Side-chain chemistry of a minibinder against a Rhodobacterales Tat pathway signal sequence domain protein

The site on this target, a Tat pathway signal sequence domain protein from Rhodobacterales, is built largely from β-strands, with valines and leucines lying among charged side chains. A binder must therefore cover a nonpolar surface while providing for the charges and backbone groups that it shields from water. All structures and binding effects described here are computed, and none has been measured.

Target sequence: MRAPRLRLACLATALGFGTLAGQALAQEAEEPASTALFVELNTLSPLEGGCRLTFMATNALGTDVEQLVLETVLMTTEGKVDRLTLFDLRELPANRPRVRQFDVSGLACDALGRVLINGIDTCTGEGLDREACSDRLDLSTRAGVEVIG

Starting binder, 86 residues: MLLYVPDDDDEDRDLVFFFDPDGELRKMTLKEFEEYERRHGKKGPAAAFIVFNWRIVRDATPEEIEYRVRRFKEFFDRFPPEFRAQ

Here is the predicted structure of the unmutated complex.
């Protein structure tokens, strides 16, 4: 009597090893980032000959930001570039919301179609640089004008 | 709790960079640029410029200014003129 079924046990062993390895890899690959630098375009306020942009910034990075400067593109409602400018959001203490306002001359609020954060010009603080802050930047709007980055 | 900090920037001291009709990079204050536009009308590259906050310029090193000007050139080199406001 030959035991041709002895090779069937080898197939069951191979299936067991593949299952364990897959579970471990999936768990390590899916941890989300838990910190963010929140920047919200809160309000547009008409000015004579321009527009006041009000931002609310909330630093949830776990360390103080000594200075945040955003390289910002203003785009018209027609989809054209109006200007590239720098918005100095200044110091942002950890977990303290700050309101920052910027007066943009020569662009009516109704003509502002979109705000593009084209990059971070400056982000200083302990363990901070442009890349670290850029990777954690979370943009939003409640002013009816899109903010992208 | 919202914290309001008034903007104390002085736009008259902000810097403007633009390419004039001859293709030369020009630099002046925002106040000087408004006078430049008044004198030359709408014939310049009217809507493609950088405005630096004067406080940022005051404290900037030459290397930081060069970086910002390079970013300006890189941005506008990627956009054809038809995508710029006039």
């Amino acid at each position: 009597m030959r035991a041709p079924r002895l090779r069937l046990a080898c197939l069951a062993t191979a299936l067991g090893f593949g299952t364990l390895a897959g579970q471990a890899l999936a768990q390590e690959a899916e941890e989300p980032a838990s910190t963010a630098l929140f920047v919200e375009l809160n309000t547009l306020s008409p000015l004579e000959g321009g527009c006041r942009l009000t931002f609310m910034a909330t630093n949830a990075l776990g360390t103080d930001v000594e200075q945040l400067v955003l390289e910002t593109v203003l785009m018209t409602t027609e989809g054209k570039v109006d200007r590239l400018t720098l918005f100095d959001l200044r110091e942002l203490p950890a977990n303290r919301p700050r309101v920052r306002q910027f007066d943009v001359s020569g662009l009516a609020c109704d003509a502002l179609g979109r705000v593009l954060i084209n990059g971070i010009d400056t982000c200083t603080g302990e363990g901070l640089d442009r890349e670290a802050c850029s990777d954690r930047l979370d943009l939003s709007t409640r002013a009816g004008v899109e903010v992208i980055g | 709790m919202l914290l309001y900090v008034p903007d104390d920037d002085d736009e008259d001291r902000d810097l403007v960079f633009f390419f004039d009709p001859d293709g030369e990079l020009r630099k002046m204050t925002l106040k000087e640029f408004e006078e430049y536009e008044r004198r030359h009308g709408k014939k310049g590259p009217a809507a493609a410029f950088i405005v630096f906050n004067w406080r940022i310029v005051r404290d900037a090193t030459p290397e930081e200014i060069e970086y910002r000007v390079r970013r300006f050139k890189e941005f506008f080199d990627r956009f054809p003129p038809e995508f710029r406001a006039q």

In the starting model, binder residues 49 to 52 run along target residues 83 to 86, and the binder's third helix lies across the neighbouring surface. Each design is made from, and compared with, the reference, meaning the best design so far. Target residues are always labelled as such; all others belong to the binder.

(1) The mutations E34S, F76Y and A85N together rank worse than the starting design, which remains the reference. There, E34 grazes target S105, F76 rests on target L84, and the backbone of A85 hydrogen-bonds to that of target V81. The variant cannot be placed reliably on the target. A tyrosine hydroxyl may be unwelcome beside a leucine, but its effect cannot be separated from the others.

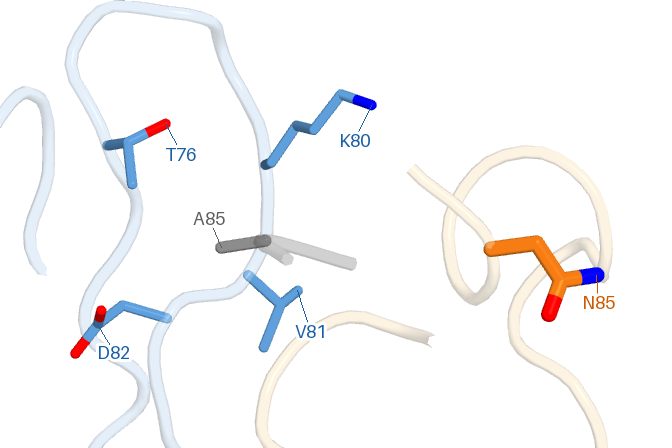
A85N near target T76, K80, V81 and D82, with the designs superimposed; in the close-ups, old side chains are gray, new ones orange and target residues blue. Each close-up shows one of several predicted models, with close polar atoms joined by dashes; the text follows the consensus of the predictions, so the two can differ.

(2) R68M alone ranks far worse and is discarded. From the third helix, R68 lies against target L86 and forms a salt bridge with target D121. Methionine keeps a long nonpolar chain but has no charge, and the model no longer finds a dependable binding mode. The likely inference is that the site needs the charge pair as well as the packing.

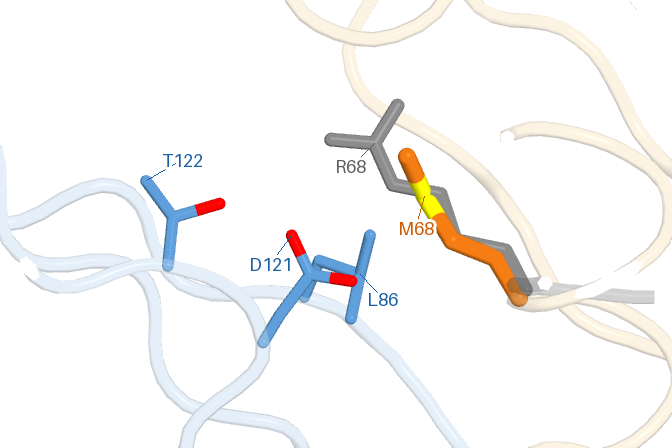
R68M beside target L86, D121 and T122, with the designs superimposed.

(3) Combining D7R, F49E and A85W gives a far worse ranking, so the reference stands. D7 only brushes target Q101 and F102, F49 leans on target R83 while pairing its backbone with target L84, and A85 bonds to the backbone of target V81. Glutamate might seem a natural partner for target R83, but this variant has no trustworthy pose in which to check for a salt bridge.

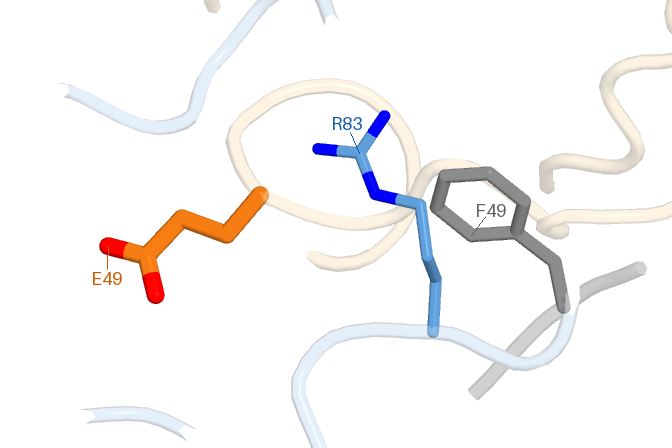
F49E next to target R83, with the designs superimposed.

(4) With I50F, R55N and F75H, the design ranks far worse and is not kept. In the reference, I50 contacts target L84, R55 lightly touches target D88, and F75 covers target V73, V81 and L84. The new placement is uncertain. Polar histidine could be a poor match for that hydrophobic patch, although the larger ring at position 50 or the loss of arginine could also be responsible.

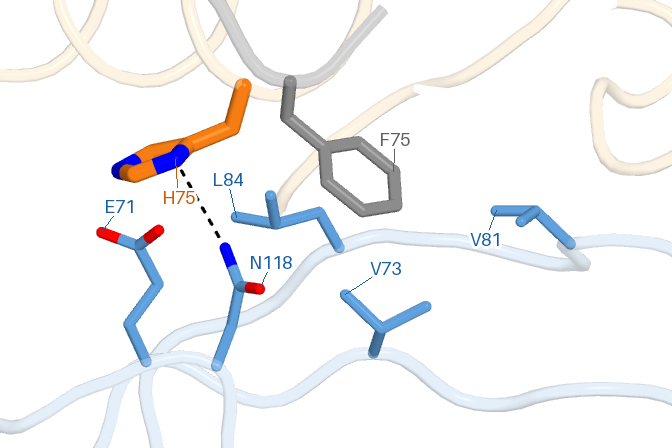
F75H among target E71, V73, V81, L84 and N118.

(5) E11P, N53P and E82L produce a far better ranking, and all three enter the reference. P53 sits against target L86, where asparagine had no lasting contact. L82 meets target V81, whereas glutamate only grazed target K80, and P11 gives up faint contacts with target residues 103 to 105. Elsewhere, A48 reaches target V81, R55 reaches target R90 and D7 bonds to the backbone of target Q101, while F83 and A85 lose their backbone bonds to target V81. Added nonpolar coverage plausibly helps, though no mutation is tested alone.

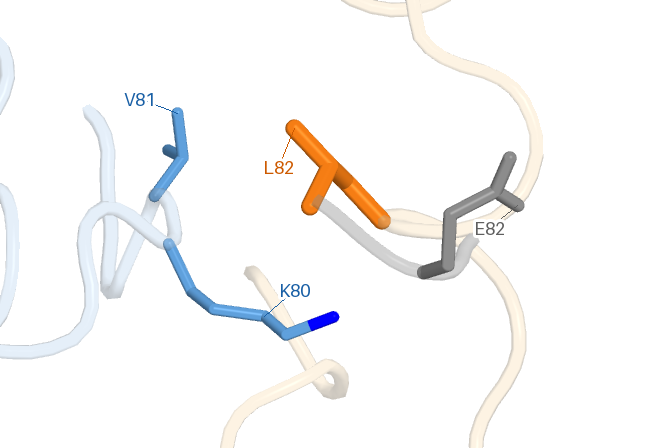
E82L near target K80 and V81, with the designs superimposed.

(6) The set V51A, R55E and R68Q ranks far worse and is dropped. V51, in the third strand, makes backbone hydrogen bonds with target L84, T85 and L86, while R55 and R68 form salt bridges with target D88 and D121, respectively. No reliable complex emerges. Alanine favors strands less than valine, glutamate would repel target D88, and glutamine cannot replace arginine's charge, so each mutation is a plausible liability.

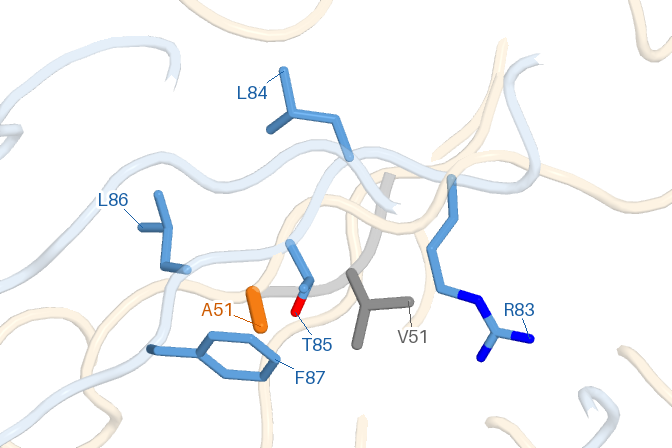
V51A alongside target R83, L84, T85, L86 and F87, with the designs superimposed.

(7) A design carrying Y4H, P6F and F49L ranks worse, leaving the reference in place. Histidine only skims target V99 and Q101, against which Y4 was packed, and F6 lies on target R90 and R100 where proline met target D103. The contacts of D7 with the target Q101 backbone and of A48 with target V81 disappear. L49 preserves both the packing on target R83 and the backbone bond to target L84, which suggests that the cost may lie in the N-terminal loop.

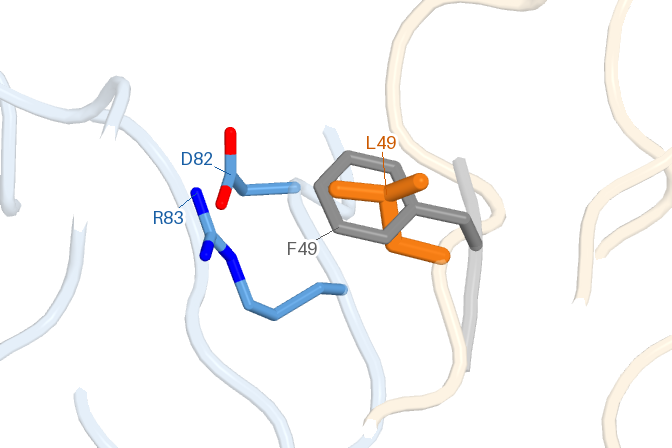
F49L beside target D82 and R83.

(8) D7Y, R68Y and L82G rank far worse as a group, and none is retained. The mutations remove the salt bridges from D7 to target R90 and from R68 to target D121, along with the leucine that covers target V81. The resulting pose is too uncertain to interpret. Losing the charge at position 68 again accompanies a large drop, though here it is only one candidate cause.

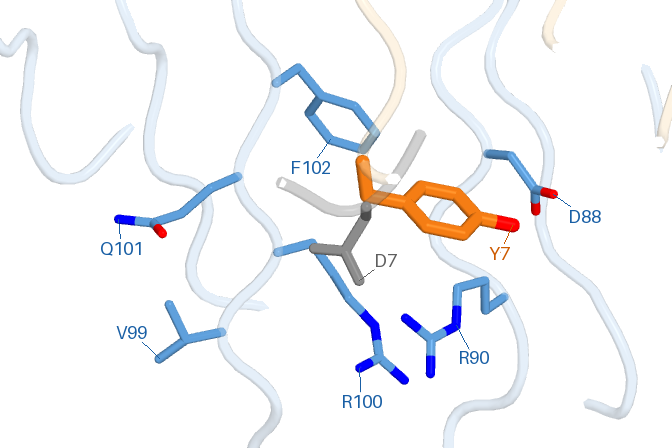
D7Y near target D88, R90, V99, R100, Q101 and F102, with the designs superimposed.

(9) The ranking is worse with E34Y, F75L and L82K, which are set aside. Y34 maintains the hydrogen bond that glutamate made to target S105. L75 still touches target V73 but trades target V81 for target L84, and K82 makes no stable contact where leucine lay on target V81. D7 also loses its bond to the target Q101 backbone. Reduced coverage of target V81 is a reasonable, if unproven, explanation.

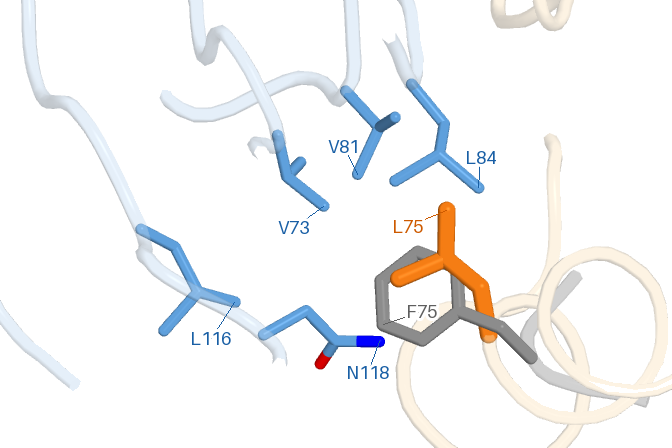
F75L among target V73, V81, L84, L116 and N118.

(10) A48K, F52V and F76V leave the ranking about the same, and the reference is unchanged. Lysine gives up alanine's contact with target V81, V52 still lies on target L86, and position 76 has no persistent contact before or after. I50 gains target L86, while I56 loses target V69. In this combination, neither aromatic ring appears essential.

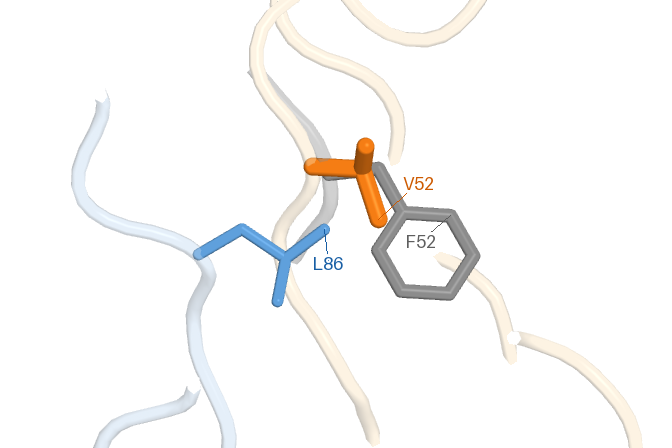
F52V beside target L86.

(11) On its own, A48Y ranks far worse and is rejected. The methyl group of A48, in the loop before the third strand, fits against target V81, and with tyrosine the model cannot settle on a pose. Since lysine is tolerated in design 10, size alone is an unlikely cause. A flexible chain may be able to turn away from a space that a rigid ring would crowd.

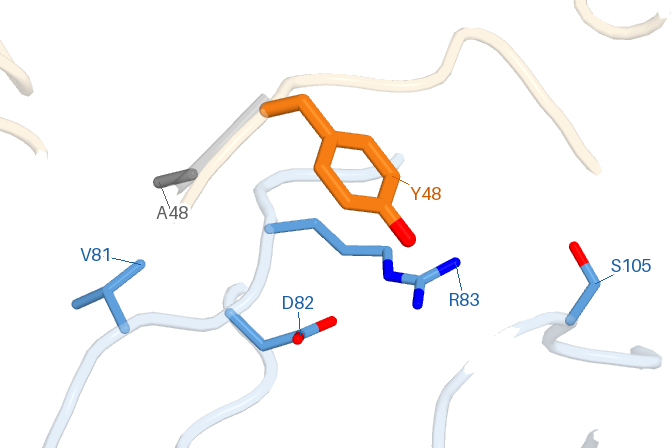
A48Y near target V81, D82, R83 and S105, with the designs superimposed.

(12) The single mutation D8N ranks far worse, so aspartate stays. D8 has no consistent target contact in the reference, whereas N8 lies against target F102. These contacts do not explain the drop. The negative charge might help shape the loop or attract target R90, its partner in the starting model.

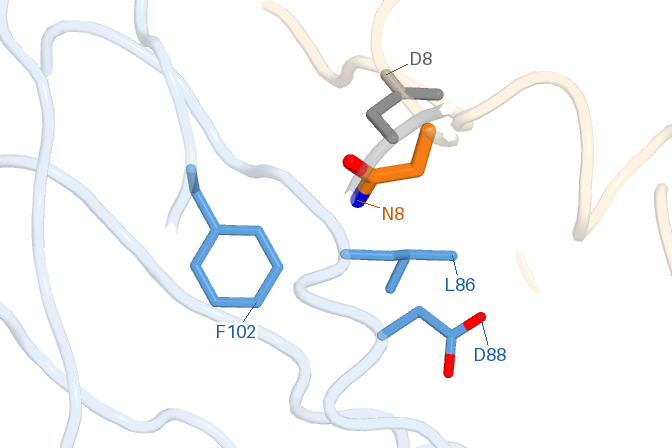
D8N near target L86, D88 and F102.

(13) V5N, F49P and I56L together rank better and define the new reference. L56, in the second helix, adds target L86 to isoleucine's contacts with target V69 and D88. P49 keeps the packing on target R83 and the backbone bond to target L84, presumably through its carbonyl, while N5 loses valine's faint contact with target Q101. The pose shifts: Y67 hydrogen-bonds to target R130 and F83 meets target V81, as Y4 and D7 lose contacts with target Q101 and E34 releases target S105. Better coverage of target L86 or a stiffer loop may contribute, but the credit is shared.

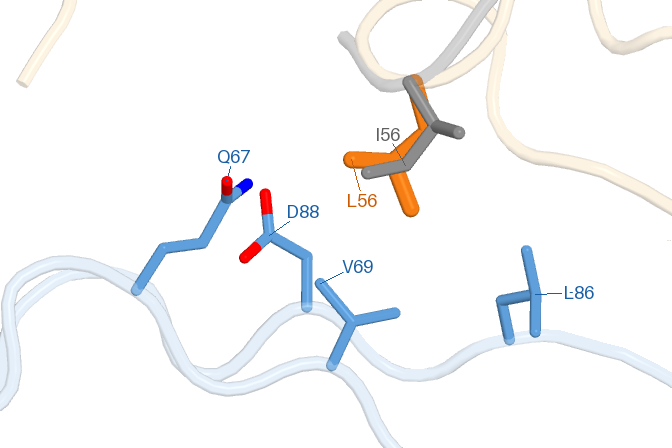
I56L among target Q67, V69, L86 and D88.

(14) Introducing V51W, F52W and F75H makes the design rank far worse, and the reference holds. V51 bonds to target L84 and T85, F52 lies on target L86, and F75 now spans target V73, L84, L116 and N118. The variant has no well-defined placement. Adjacent tryptophans could disturb the strand pairing, and histidine again brings polarity to a largely nonpolar patch.

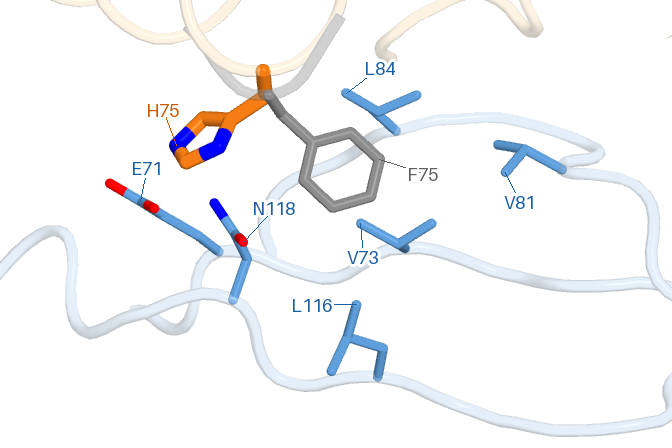
F75H among target E71, V73, V81, L84, L116 and N118, with the designs superimposed.

(15) G44A, F83T and A85R rank better and are carried forward. None of the new side chains contacts the target consistently. Position 83 in fact loses its packing on target V81, which F75 takes up. The contacts offer little explanation, though a more polar C-terminal tail may be better suited to solvent.

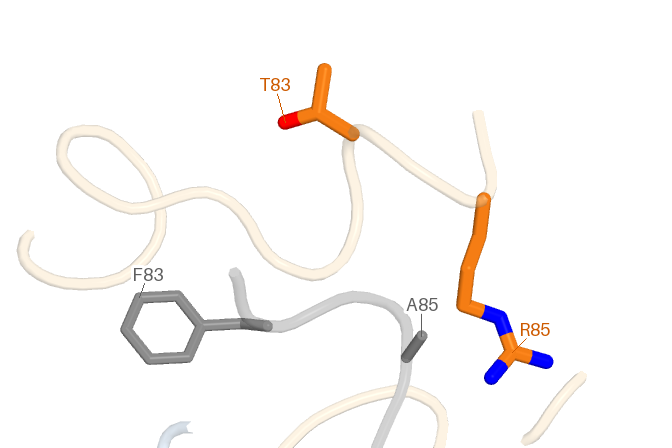
F83T and A85R with the designs superimposed, no target residue being close enough to draw.

(16) A48V, made alone, ranks far worse and is not adopted. Valine extends alanine's contact with target V81 to target D82 and R83, but the pose moves. D9 loses its salt bridge to target R90, F72 its packing on target T85, and R78 its hydrogen bond to target N118. A branch so close to the backbone seems to push the binder out of position, gaining local contact at the expense of the wider interface.

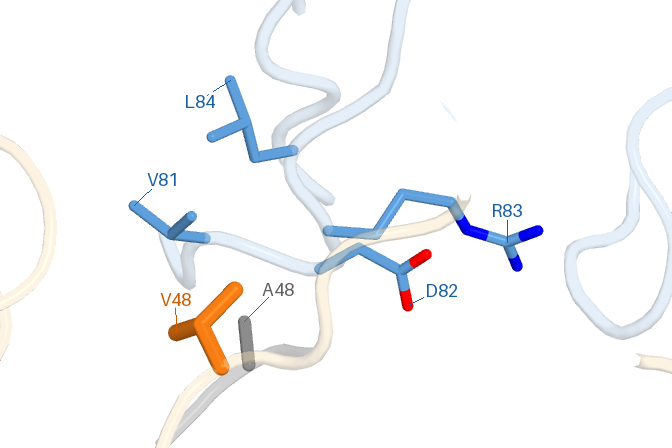
A48V against target V81, D82, R83 and L84.

(17) The design with A48F, R55Y and Y67D ranks far worse and is likewise left behind. F48 reaches target L84 as well as target V81. Y55 still touches target D88 but cannot form arginine's salt bridge, while D67 replaces tyrosine's packing and hydrogen bond with a salt bridge to target R130. The pose shifts, bringing R71 near the like charge of target R130 and costing its packing on target E71. The contacts of D9 with target R90 and F72 with target T85 vanish, as in design 16, so crowding at position 48 may be partly responsible.

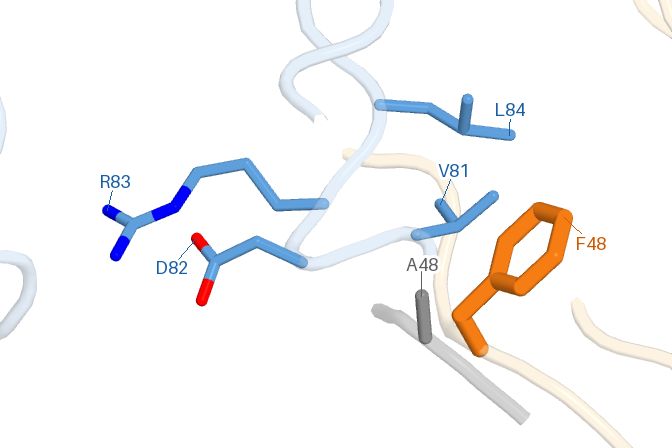
A48F against target V81, D82, R83 and L84.

(18) P81D ranks better and becomes the reference. Proline had no lasting target contact, whereas D81 forms a hydrogen bond, involving backbone, with target K80. L82 gains a backbone bond to target V81, E34 bonds again to target S105, and P49 settles on target R83; I50 loses target L84 and R78 loses target N118. Removing the proline ring probably frees the tail to follow this target loop, and no salt bridge is seen.

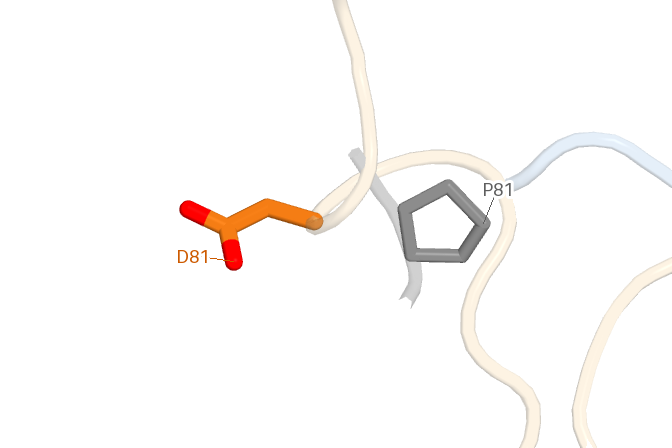
P81D, with no target residue close enough to draw.

Design 18 is the best overall, ranking far better than the start with a confidently predicted interface. It carries V5N, E11P, G44A, F49P, N53P, I56L, P81D, E82L, F83T and A85R.

Final binder: MLLYNPDDDDPDRDLVFFFDPDGELRKMTLKEFEEYERRHGKKAPAAAPIVFPWRLVRDATPEEIEYRVRRFKEFFDRFPDLTRRQ

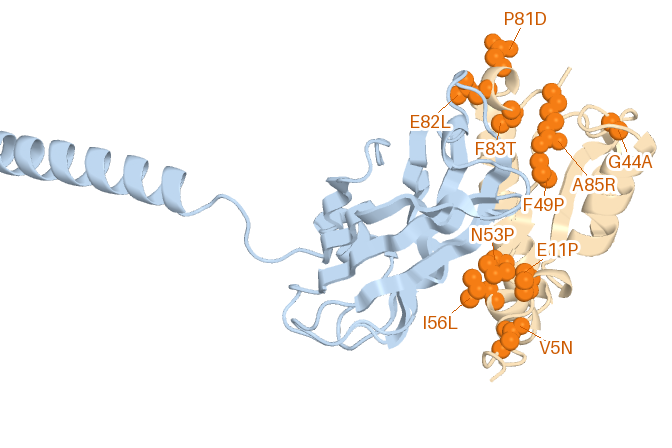
The whole final complex, with the target pale blue, the binder pale orange and side chains that differ from the start shown as orange spheres.

The predictions favor a binder that pairs its backbone with target L84 and T85 through positions 49 and 51 and surrounds that pairing with nonpolar side chains. In the final model, F52, P53 and L56 cover target L86, while F72, F75 and F76 gather around target L84, with F75 extending to target V73 and L116. Positions 52 and 76 appear able to accept valine. The C-terminal tail, with aspartate in place of proline at 81, hydrogen-bonds along target K80 to D82.

Around this core, the models favor complementary charges: R68 for target D121, R55 for target D88, R71 for target E71, and an acidic N-terminal loop near target R90. Y67 adds a hydrogen bond to target R130. Position 48 is best served by alanine, although lysine is tolerated in one combination. The clearest changes to avoid for predicted binding are loss of the charge at 68, asparagine in place of D8, and branched or aromatic side chains at 48. Histidine at 75 and tryptophans at 51 and 52 also look unfavorable, though they are tested only alongside other mutations.